Researcher: The target is YdiC, an M22 peptidase (glycoprotease) from the unclassified Microgenomates group: MRLYIDTSSNLSTTVSLGRKTLEIDTKESHSQVVIQSINKLLGHTPKNLSKLSEVRVNVGPGSFTGLRVGVAIANTLGFVLGIKVNGKKLLNSPPIEPKYQ

The starting design is an antibody Fv: VH: DVQLQESGPSLVKPSQTLSLTCSVTGDSIDKPYVSWIRKFPGNRLEYMGFVQKNGKTIYNPSLKSRISITRDTSKNQYYLDLNSVTTEDTATYYCANYPSAYWGQGTLVTVSA VL: DIVLTQSPATLSVTPGNSVSLSCRASQSLVLFLHWYQQKSHESPRLLIKYITELESGIPSRFSGSGSGTDFTLSINSVETEDFGMYFCQQLMDMAFTFGGGTKLEIK

This is the structural model for those sequences.
């Protein structure tokens, strides 16, 4: 399964797991919205963590503050779970960074 | 299984650099990154940082100005340097395989004049 | 940084009774909370990963539960070998902070 995170907008946050998508209006704390969405999509259980094979994260263009949140969470997931982030395995690659252009 | 062993001096003087080595053996050379954790008197644990396979490091912000974690992959050894130590750095130092399923035995380092 | 607050600091229990140890996070976590045990003169060992997942070799009397910010380690029918320190750890924000610990001791 692939997890997708898009925090490029100050107004909304999108998180997808496989074919399921949550799109949430974001007023405060992008990180908490992303975290709560991931937990909901995983069914609040670790059983599906081992089925994650990749995290994809929107690196831009978009909100600088929003992009940093999504990228930070994606890098943490990739590192902790030992899975790819945007096609790169972080054990062998630098962390993913937002694109500012 | 992975086995980790800390080594280095047990006594360091204030203002000097504390230097420790973690030697890693076992079945998982392909999980090559190591964390350093210390336990203070009074049982408080502090995560210090780790080094990724590519040599990049992530440090606890409270230590960032004083800490260096490095590695020699040919020897499967990982090194901790903590600069400008004070008596508050007295602790038992552990290295652990990431994720922290395997811990070394720990080595007590006392910082004293 | 995410702060983990463990309570109580010390818990006295008669062997055979059941106990629950609390860990509260300052922010919601994505399943990335682990529990460790450290007995006297030993290194810490991993008990539970990802809130609920028992590590291989750990007795089934140990269990983990919780969600969001509130997490619990439960020991059903405490045995004398269970006395020692218990720590929670978060791995959500790369600071990987530990809680202050709970000492489990014989009553």
């Amino acid at each position: 399964m692939r997890l997708y995170i898009d925090t490029s907008s100050n107004l909304s946050t999108t998180v997808s797991l496989g074919r399921k998508t949550l799109e949430i209006d974001t007023k405060e704390s992008h990180s908490q919205v992303v975290i709560q969405s991931i937990n909901k999509l995983l069914g609040h259980t670790p059983k599906n963590l081992s089925k994650l094979s990749e995290v994809r994260v929107n690196v831009g263009p978009g909100s600088f503050t929003g992009l940093r949140v999504g990228v930070a969470i994606a890098n943490t997931l990739g590192f902790v779970l030992g899975i790819k982030v945007n096609g790169k395995k972080l054990l062998n690659s630098p962390p993913i960074e937002p694109k500012y252009q | 299984d992975v086995q980790l062993q800390e080594s280095g001096p047990s006594l360091v003087k204030p203002s000097q650099t504390l230097s420790l080595t973690c030697s890693v053996t076992g079945d998982s050379i392909d999980k090559p990154y190591v964390s350093w954790i210390r336990k203070f008197p009074g049982n408080r644990l502090e995560y210090m940082g780790f080094v990724q396979k590519n040599g990049k490091t992530i440090y606890n912000p409270s230590l960032k100005s004083r800490i260096s974690i490095t590695r020699d992959t040919s020897k499967n050894q990982y090194y901790l340097d903590l600069n400008s130590v004070t008596t508050e750095d007295t602790a038992t130092y552990y290295c652990a395989n990431y994720p922290s399923a395997y811990w070394g035995q720990g080595t007590l380092v006392t910082v004293s004049a | 940084d995410i702060v983990l607050t463990q309570s109580p600091a010390t818990l006295s229990v008669t062997p055979g009774n059941s106990v629950s140890l609390s860990c509260r996070a300052s922010q919601s976590l994505v399943l990335f909370l682990h529990w460790y045990q450290q007995k006297s003169h030993e290194s810490p060992r991993l008990l539970i990963k990802y809130i609920t997942e028992l590590e291989s070799g750990i007795p089934s009397r140990f269990s983990g539960s919780g969600s969001g910010t509130d997490f619990t380690l439960s020991i059903n029918s405490v045995e004398t070998e269970d006395f020692g320190m218990y720590f929670c750890q978060q791995l959500m924000d790369m600071a990987f902070t530990f809680g202050g610990g709970t000492k489990l001791e014989i009553k």

How does it sit?

Modeller: The structures and outcomes here all come from computation, not measurement. HC and LC mark the binder's heavy and light chains, each numbered sequentially.

The light chain lies across the target's helices. LC Val30 meets target Ile35 and Ile38, LC Leu31 meets target Thr45, Pro46 and Leu49, and LC Phe32 covers target Leu77, Val80 and Leu81. HC Tyr33, Phe50 and Tyr98 gather around target Phe79 with LC Met94 and Phe96.

Researcher: Weaker or stronger: the candidate with HC Lys56→Tyr and LC Met92→Leu?

Modeller: Stronger, as predicted by the modelling, so it becomes the working design. HC Lys56 in CDR-H2 has no stable contact, whereas tyrosine rests on target Pro95, a favorable kind of ring pairing. LC Leu92 in CDR-L3 keeps methionine's contact with target Ile35. Neither substitution can be credited alone.

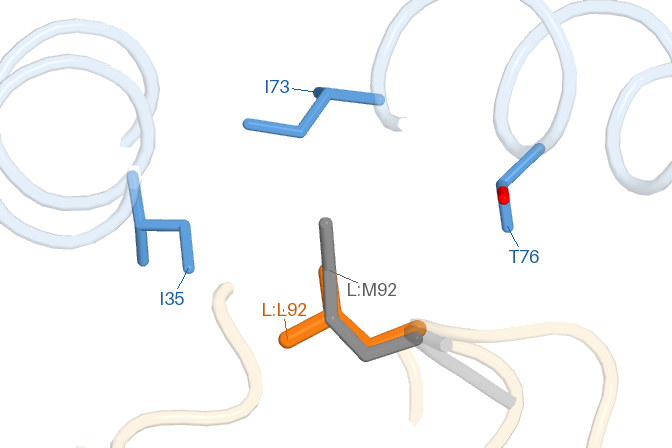
LC Met92→Leu is shown with the old side chain gray, the new one orange, and target Ile35, Ile73 and Thr76 blue. These views use one predicted model apiece and draw its polar contacts as dashes; the text counts only contacts that most of the models share.

Researcher: Is LC Asp93→Asn better, worse or the same as the working design?

Modeller: Better in the predictions, and carried forward. The CDR-L3 aspartate only grazes target Thr76, while asparagine hydrogen-bonds to it through its own backbone. The backbones of LC Ser28 and Leu29 also gain bonds to target Gln32 and Asn39. Removing the charge may help the loops settle.

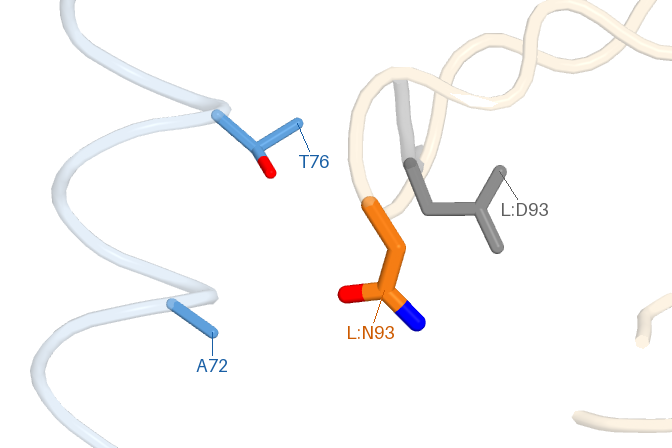
LC Asp93→Asn is shown beside target Ala72 and Thr76.

Researcher: Would skipping HC Gln52→Asn with LC Val30→Leu and Leu31→Tyr mean missing a better binder?

Modeller: Yes, predicted binding improves, and all three stay. In CDR-L1, LC Tyr31 keeps leucine's contacts, reaches target Leu42 and His44, and hydrogen-bonds to target Asn39 and the Thr45 backbone. A ring with a polar tip seems suited to this mixed surface. LC position 30 shifts from target Ile35 to Ile38 and Asn39. HC Asn52 leaves target Phe79 for Leu91, bonding to the backbone at target Leu90 and Ser93. Their separate contributions are unknown.

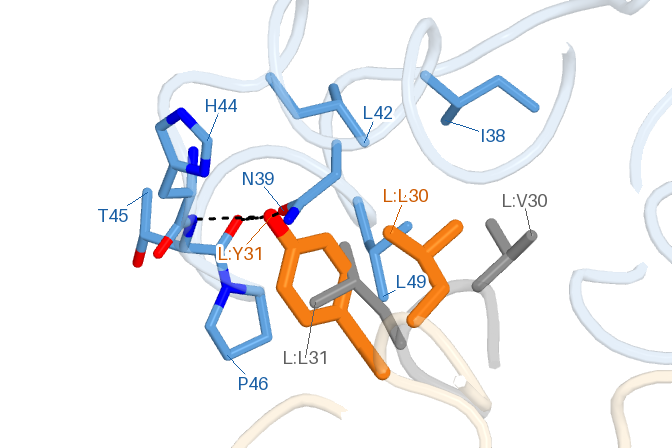
LC Leu31→Tyr and Val30→Leu appear with target Ile38, Asn39, Leu42, His44, Thr45, Pro46 and Leu49.

Researcher: How does HC Ile58→Leu with LC Leu91→Phe compare in affinity?

Modeller: It is predicted to fall short, so the working design stands. HC position 58 loses target Pro95. LC Phe91 adds target Thr76 to leucine's Val80 contact, but HC Asn52 loses its backbone partners and LC Phe32 loses target Leu81. The altered shapes may disturb the overall fit.

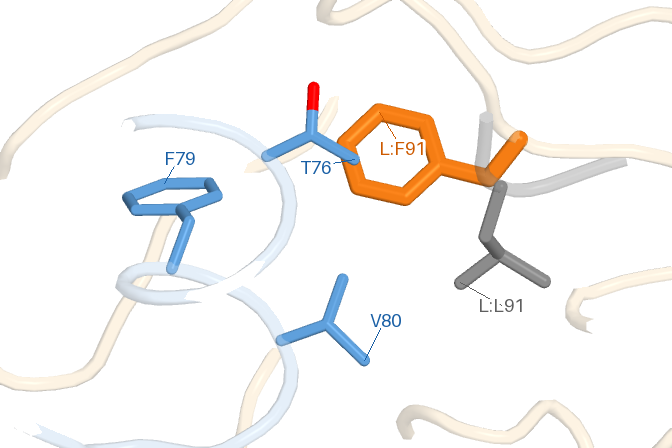
LC Leu91→Phe is shown near target Thr76, Phe79 and Val80.

Researcher: Is the HC Asn54→Ser candidate a stronger binder?

Modeller: No, it is expected to bind about as well, and is not adopted. Serine packs less against target Asn92 but keeps the hydrogen bond to its backbone, so a smaller polar residue seems sufficient in this part of CDR-H2.

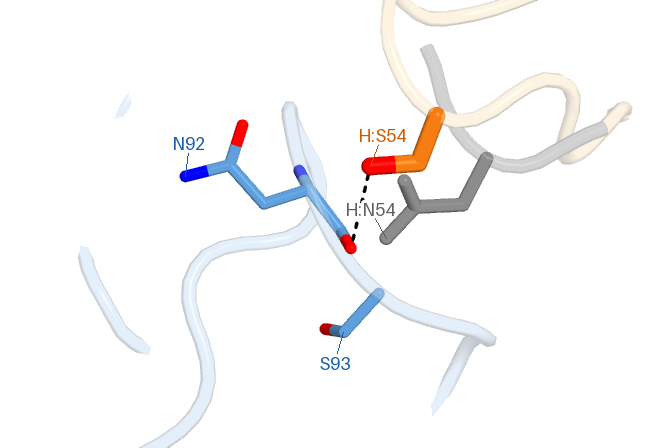
HC Asn54→Ser appears beside target Asn92 and Ser93.

Researcher: Do HC Tyr33→Leu, Lys53→Gly and Asn54→Ser together leave affinity intact?

Modeller: Yes, computed affinity is about the same, and the working design stays. In CDR-H1, HC Leu33 keeps target Leu91 but gives up Phe79. HC Gly53 forms a backbone-to-backbone bond with target Leu91, which lysine only brushes, and HC Ser54 moves from target Asn92 to Ser93. Gains and losses may cancel.

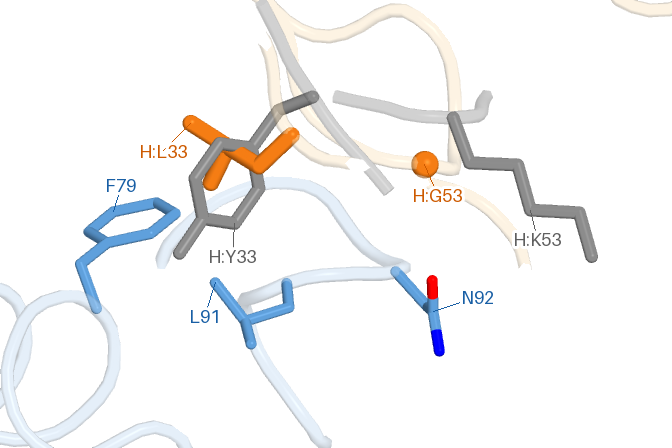
HC Tyr33→Leu and Lys53→Gly appear with target Phe79, Leu91 and Asn92.

Researcher: Weaker or stronger with LC Phe32→Ala?

Modeller: Weaker in the model, so phenylalanine stays. Its ring covers target Leu77, Val80 and Leu81, whereas alanine just skims target Leu49. As a lone substitution, this suggests that CDR-L1 needs bulk here to bury that hydrophobic patch.

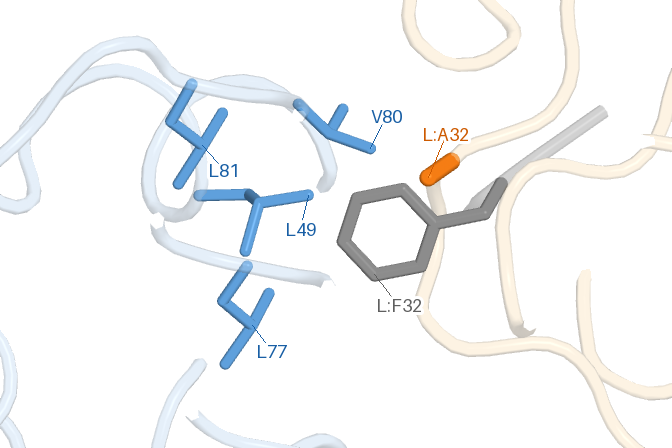
LC Phe32→Ala is shown with target Leu49, Leu77, Val80 and Leu81.

Researcher: Is LC Ser28→Trp with LC Tyr50→Met better, worse or the same?

Modeller: About the same by prediction, and neither is kept. In CDR-L1, tryptophan lies against target Ile35 and Asn39 and bonds through its backbone to Gln32, where serine hardly engages. In CDR-L2, methionine still touches target Val80 but loses the bond to its backbone, along with target Leu49 and Leu81. One change may offset the other.

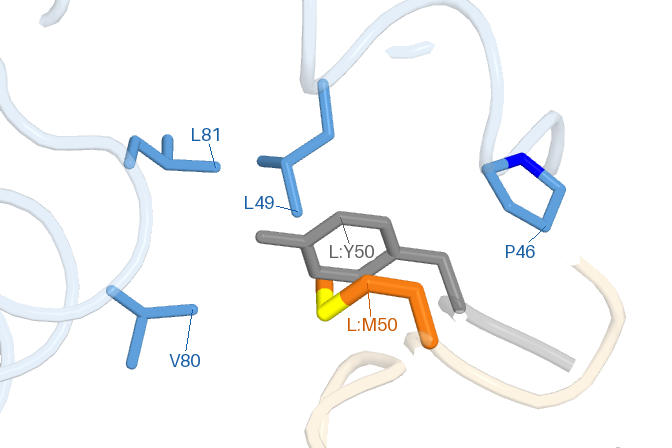
LC Tyr50→Met appears with target Pro46, Leu49, Val80 and Leu81.

Researcher: Would skipping HC Lys53→Arg with LC Thr52→Ser mean missing a better binder?

Modeller: No, modelled binding is about the same, so we leave them out. Both preserve the side chain's character at the interface's rim. Before and after, HC position 53 only brushes target Leu91 and Asn92, and LC position 52 grazes target Pro46.

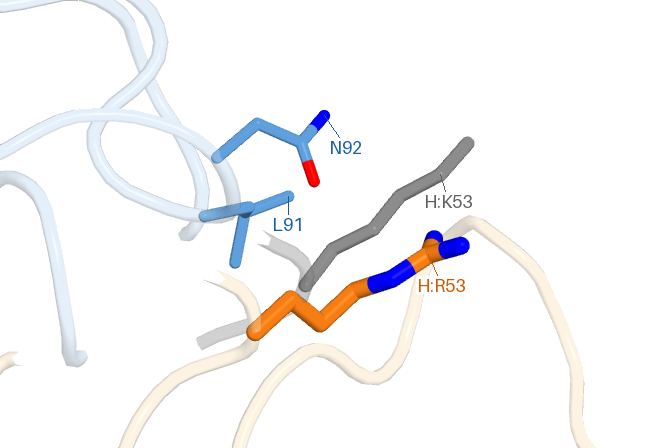
HC Lys53→Arg is shown near target Leu91 and Asn92.

Researcher: How does the candidate with HC Asn52→Met, HC Asn54→Ser and LC Tyr50→Phe compare?

Modeller: Its predicted affinity closely matches the working design, which stays. HC Met52 trades bonds to the target's loop backbone for contact with target Phe79, and HC Ser54 loses the bond to target Asn92. LC Phe50 keeps tyrosine's packing without its bond to target Val80. These hydrogen bonds appear dispensable or replaceable by packing.

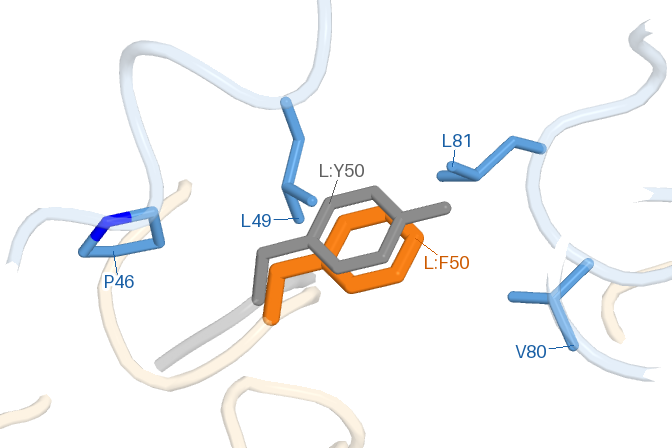
LC Tyr50→Phe appears with target Pro46, Leu49, Val80 and Leu81.

Researcher: Do LC Tyr31→His, Tyr50→Leu and Leu91→Gly make a stronger binder?

Modeller: No, it is predicted to be far weaker and is set aside. LC His31 retains only target Pro46 and Leu49, LC Leu50 retains only target Leu81, and LC Gly91 scarcely reaches target Val80. Shrinking all three probably strips too much packing from the helices, though no single substitution can be blamed.

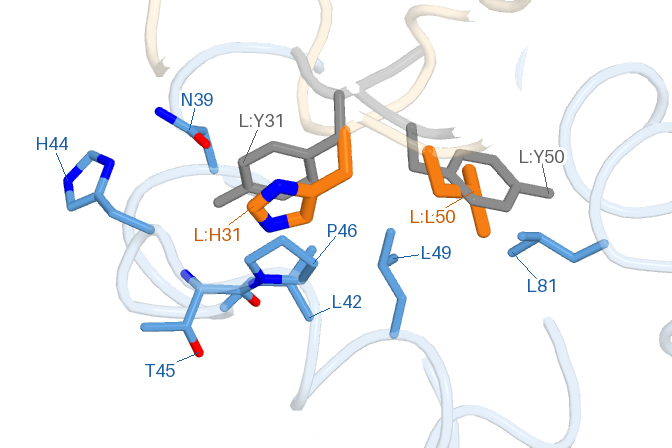
LC Tyr31→His and Tyr50→Leu are shown with target residues including Asn39, Pro46, Leu49 and Leu81.

Researcher: Does HC Tyr98→Gln with LC Met94→Leu leave affinity intact?

Modeller: No, computed affinity drops, and neither is kept. In CDR-H3, tyrosine lies against target Phe79 and Val80, while glutamine finds no lasting partner. In CDR-L3, methionine meets target Thr76 and Phe79, while leucine only grazes Thr76. Together they probably leave this nonpolar surface less covered.

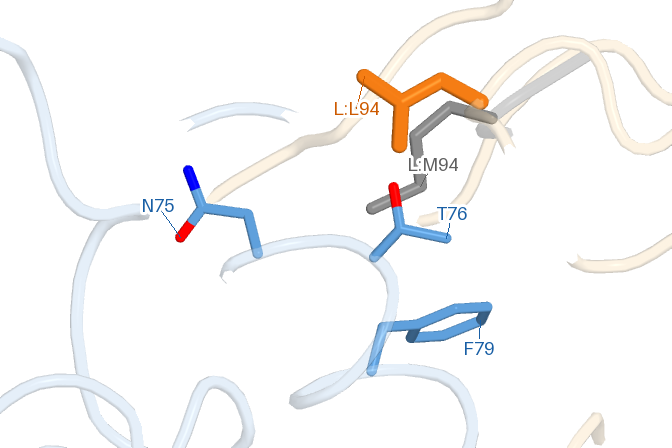
LC Met94→Leu appears beside target Asn75, Thr76 and Phe79.

Researcher: Would skipping LC Leu30→Ser with LC Tyr31→Ser mean missing a better binder?

Modeller: No, leave it out; predicted binding declines. LC Ser30 loses leucine's hold on target Ile38 and Asn39. LC Ser31 still meets target Pro46 and Leu49 but lacks tyrosine's hydrogen bonds and wider contacts. The serines seem too short to span this surface.

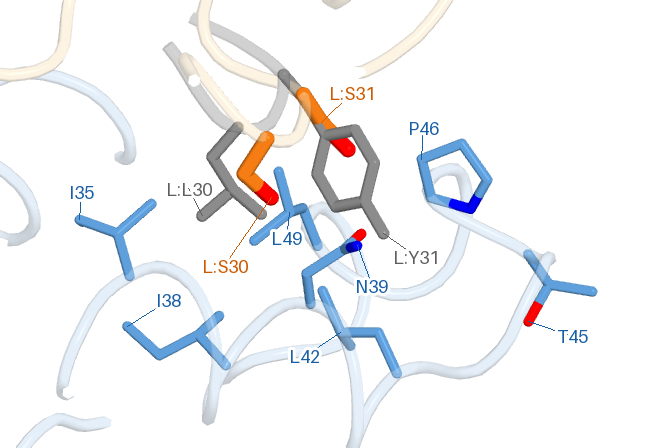
LC Tyr31→Ser and Leu30→Ser appear with target residues including Ile35, Ile38, Asn39, Pro46 and Leu49.

Researcher: How does LC Leu91→Ile compare with the working design?

Modeller: It is a close match in the predictions, so leucine stays. Either isomer rests on target Val80. LC Tyr31 loses its bonds to target Asn39 and Thr45 while CDR-L1 gains packing elsewhere, which suggests those particular bonds are not essential.

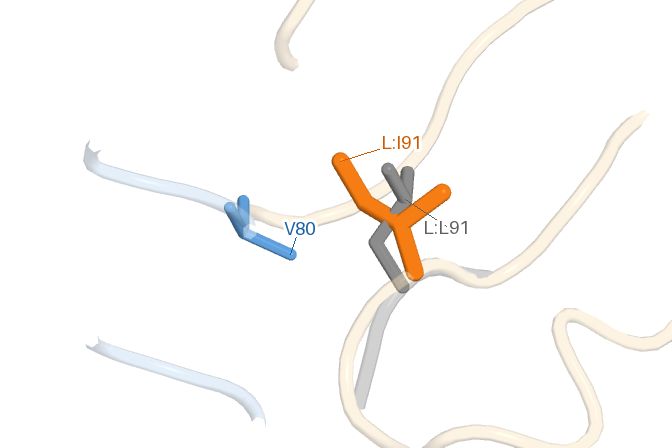
LC Leu91→Ile is shown beside target Val80.

Researcher: Is the candidate with HC Pro99→Arg and LC Thr52→Asp a stronger binder?

Modeller: Yes, it is predicted to be stronger and becomes the working design. Where the CDR-L2 threonine grazes target Pro46, aspartate forms a salt bridge with target Lys47. HC position 99 in CDR-H3 has no stable contact either way, but replacing proline could alter the loop. HC Tyr98 gains target Leu91, and HC Tyr33 exchanges target Phe79 for a bond to Asn92. Charge pairing is a plausible contributor, though it is not isolated.

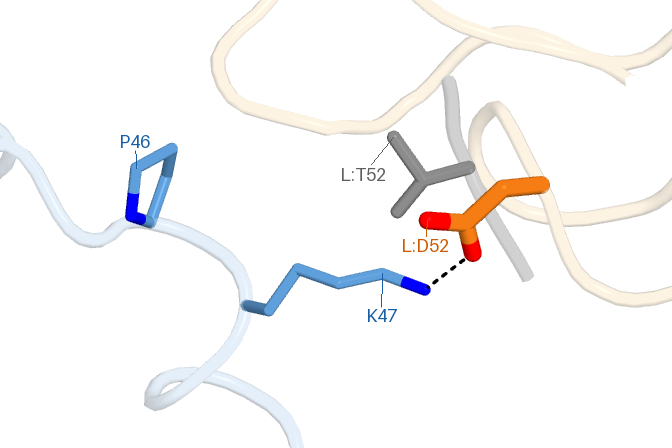
LC Thr52→Asp appears with target Pro46 and Lys47.

Researcher: Do LC Met94→Phe and Phe96→Tyr leave affinity intact?

Modeller: No, modelled affinity falls sharply, and neither is kept. LC Phe94 keeps target Asn75 and Thr76 and adds Phe79, but LC Tyr96 only skims target Phe79 and Val80, where phenylalanine packs. HC Tyr33 also loses its bond to target Asn92. The extra ring may crowd CDR-L3, or the hydroxyl may suit this nonpolar patch poorly; the contacts don't fully explain so large a drop.

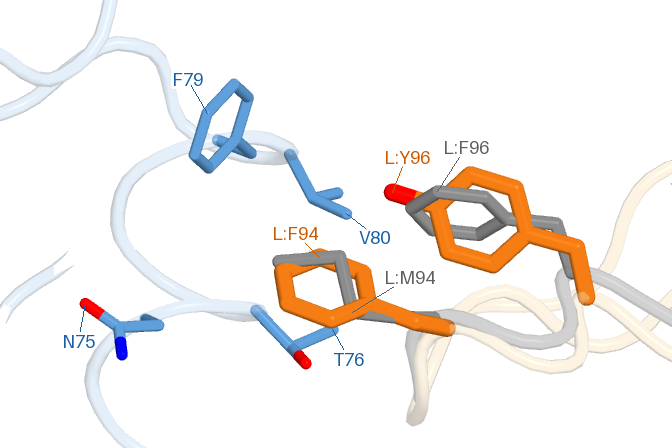
LC Met94→Phe and Phe96→Tyr appear with target Asn75, Thr76, Phe79 and Val80.

Researcher: Which design comes out best overall?

Modeller: The one carrying HC Gln52→Asn, Lys56→Tyr and Pro99→Arg with LC Val30→Leu, Leu31→Tyr, Thr52→Asp, Met92→Leu and Asp93→Asn. It is predicted to bind far better than the start, with a confidently modelled interface: VH: DVQLQESGPSLVKPSQTLSLTCSVTGDSIDKPYVSWIRKFPGNRLEYMGFVNKNGYTIYNPSLKSRISITRDTSKNQYYLDLNSVTTEDTATYYCANYRSAYWGQGTLVTVSA VL: DIVLTQSPATLSVTPGNSVSLSCRASQSLLYFLHWYQQKSHESPRLLIKYIDELESGIPSRFSGSGSGTDFTLSINSVETEDFGMYFCQQLLNMAFTFGGGTKLEIK

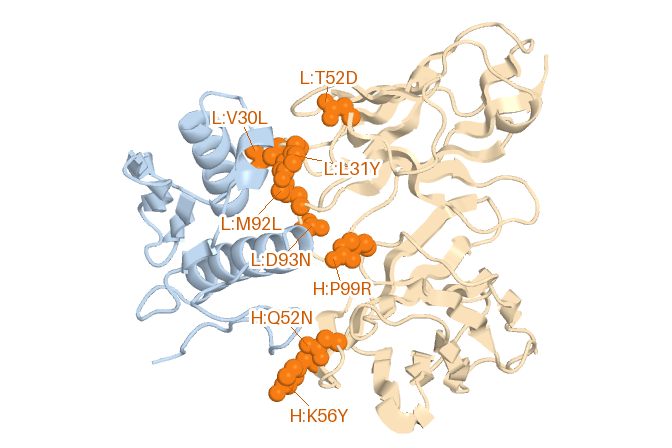
The whole final complex shows the target in pale blue, the binder in pale orange, and side chains that differ from the start as orange spheres.

Researcher: What does this target want from a binder?

Modeller: The predictions favor hydrophobic cover over the target helix around Phe79 and Val80. LC Phe32 has the most direct support. Combined substitutions also argue for keeping HC Tyr98, LC Phe96 and the flexible LC Met94, while LC position 91 accepts leucine or isoleucine.

Along target Ile35 to Leu49, they favor side chains with reach, leucine at LC 30 and tyrosine at LC 31, and an acid at LC 52, which joins LC Glu53 in pairing with target Lys47. The target loop from Leu90 to Pro95 is met by HC Asn52, Asn54 and Tyr56, although HC positions 52 to 54 tolerate alternatives.

They disfavor shrinking the large CDR-L1 side chains, removing packing around target Phe79 and Val80, and the combinations that bring extra bulk into CDR-L3.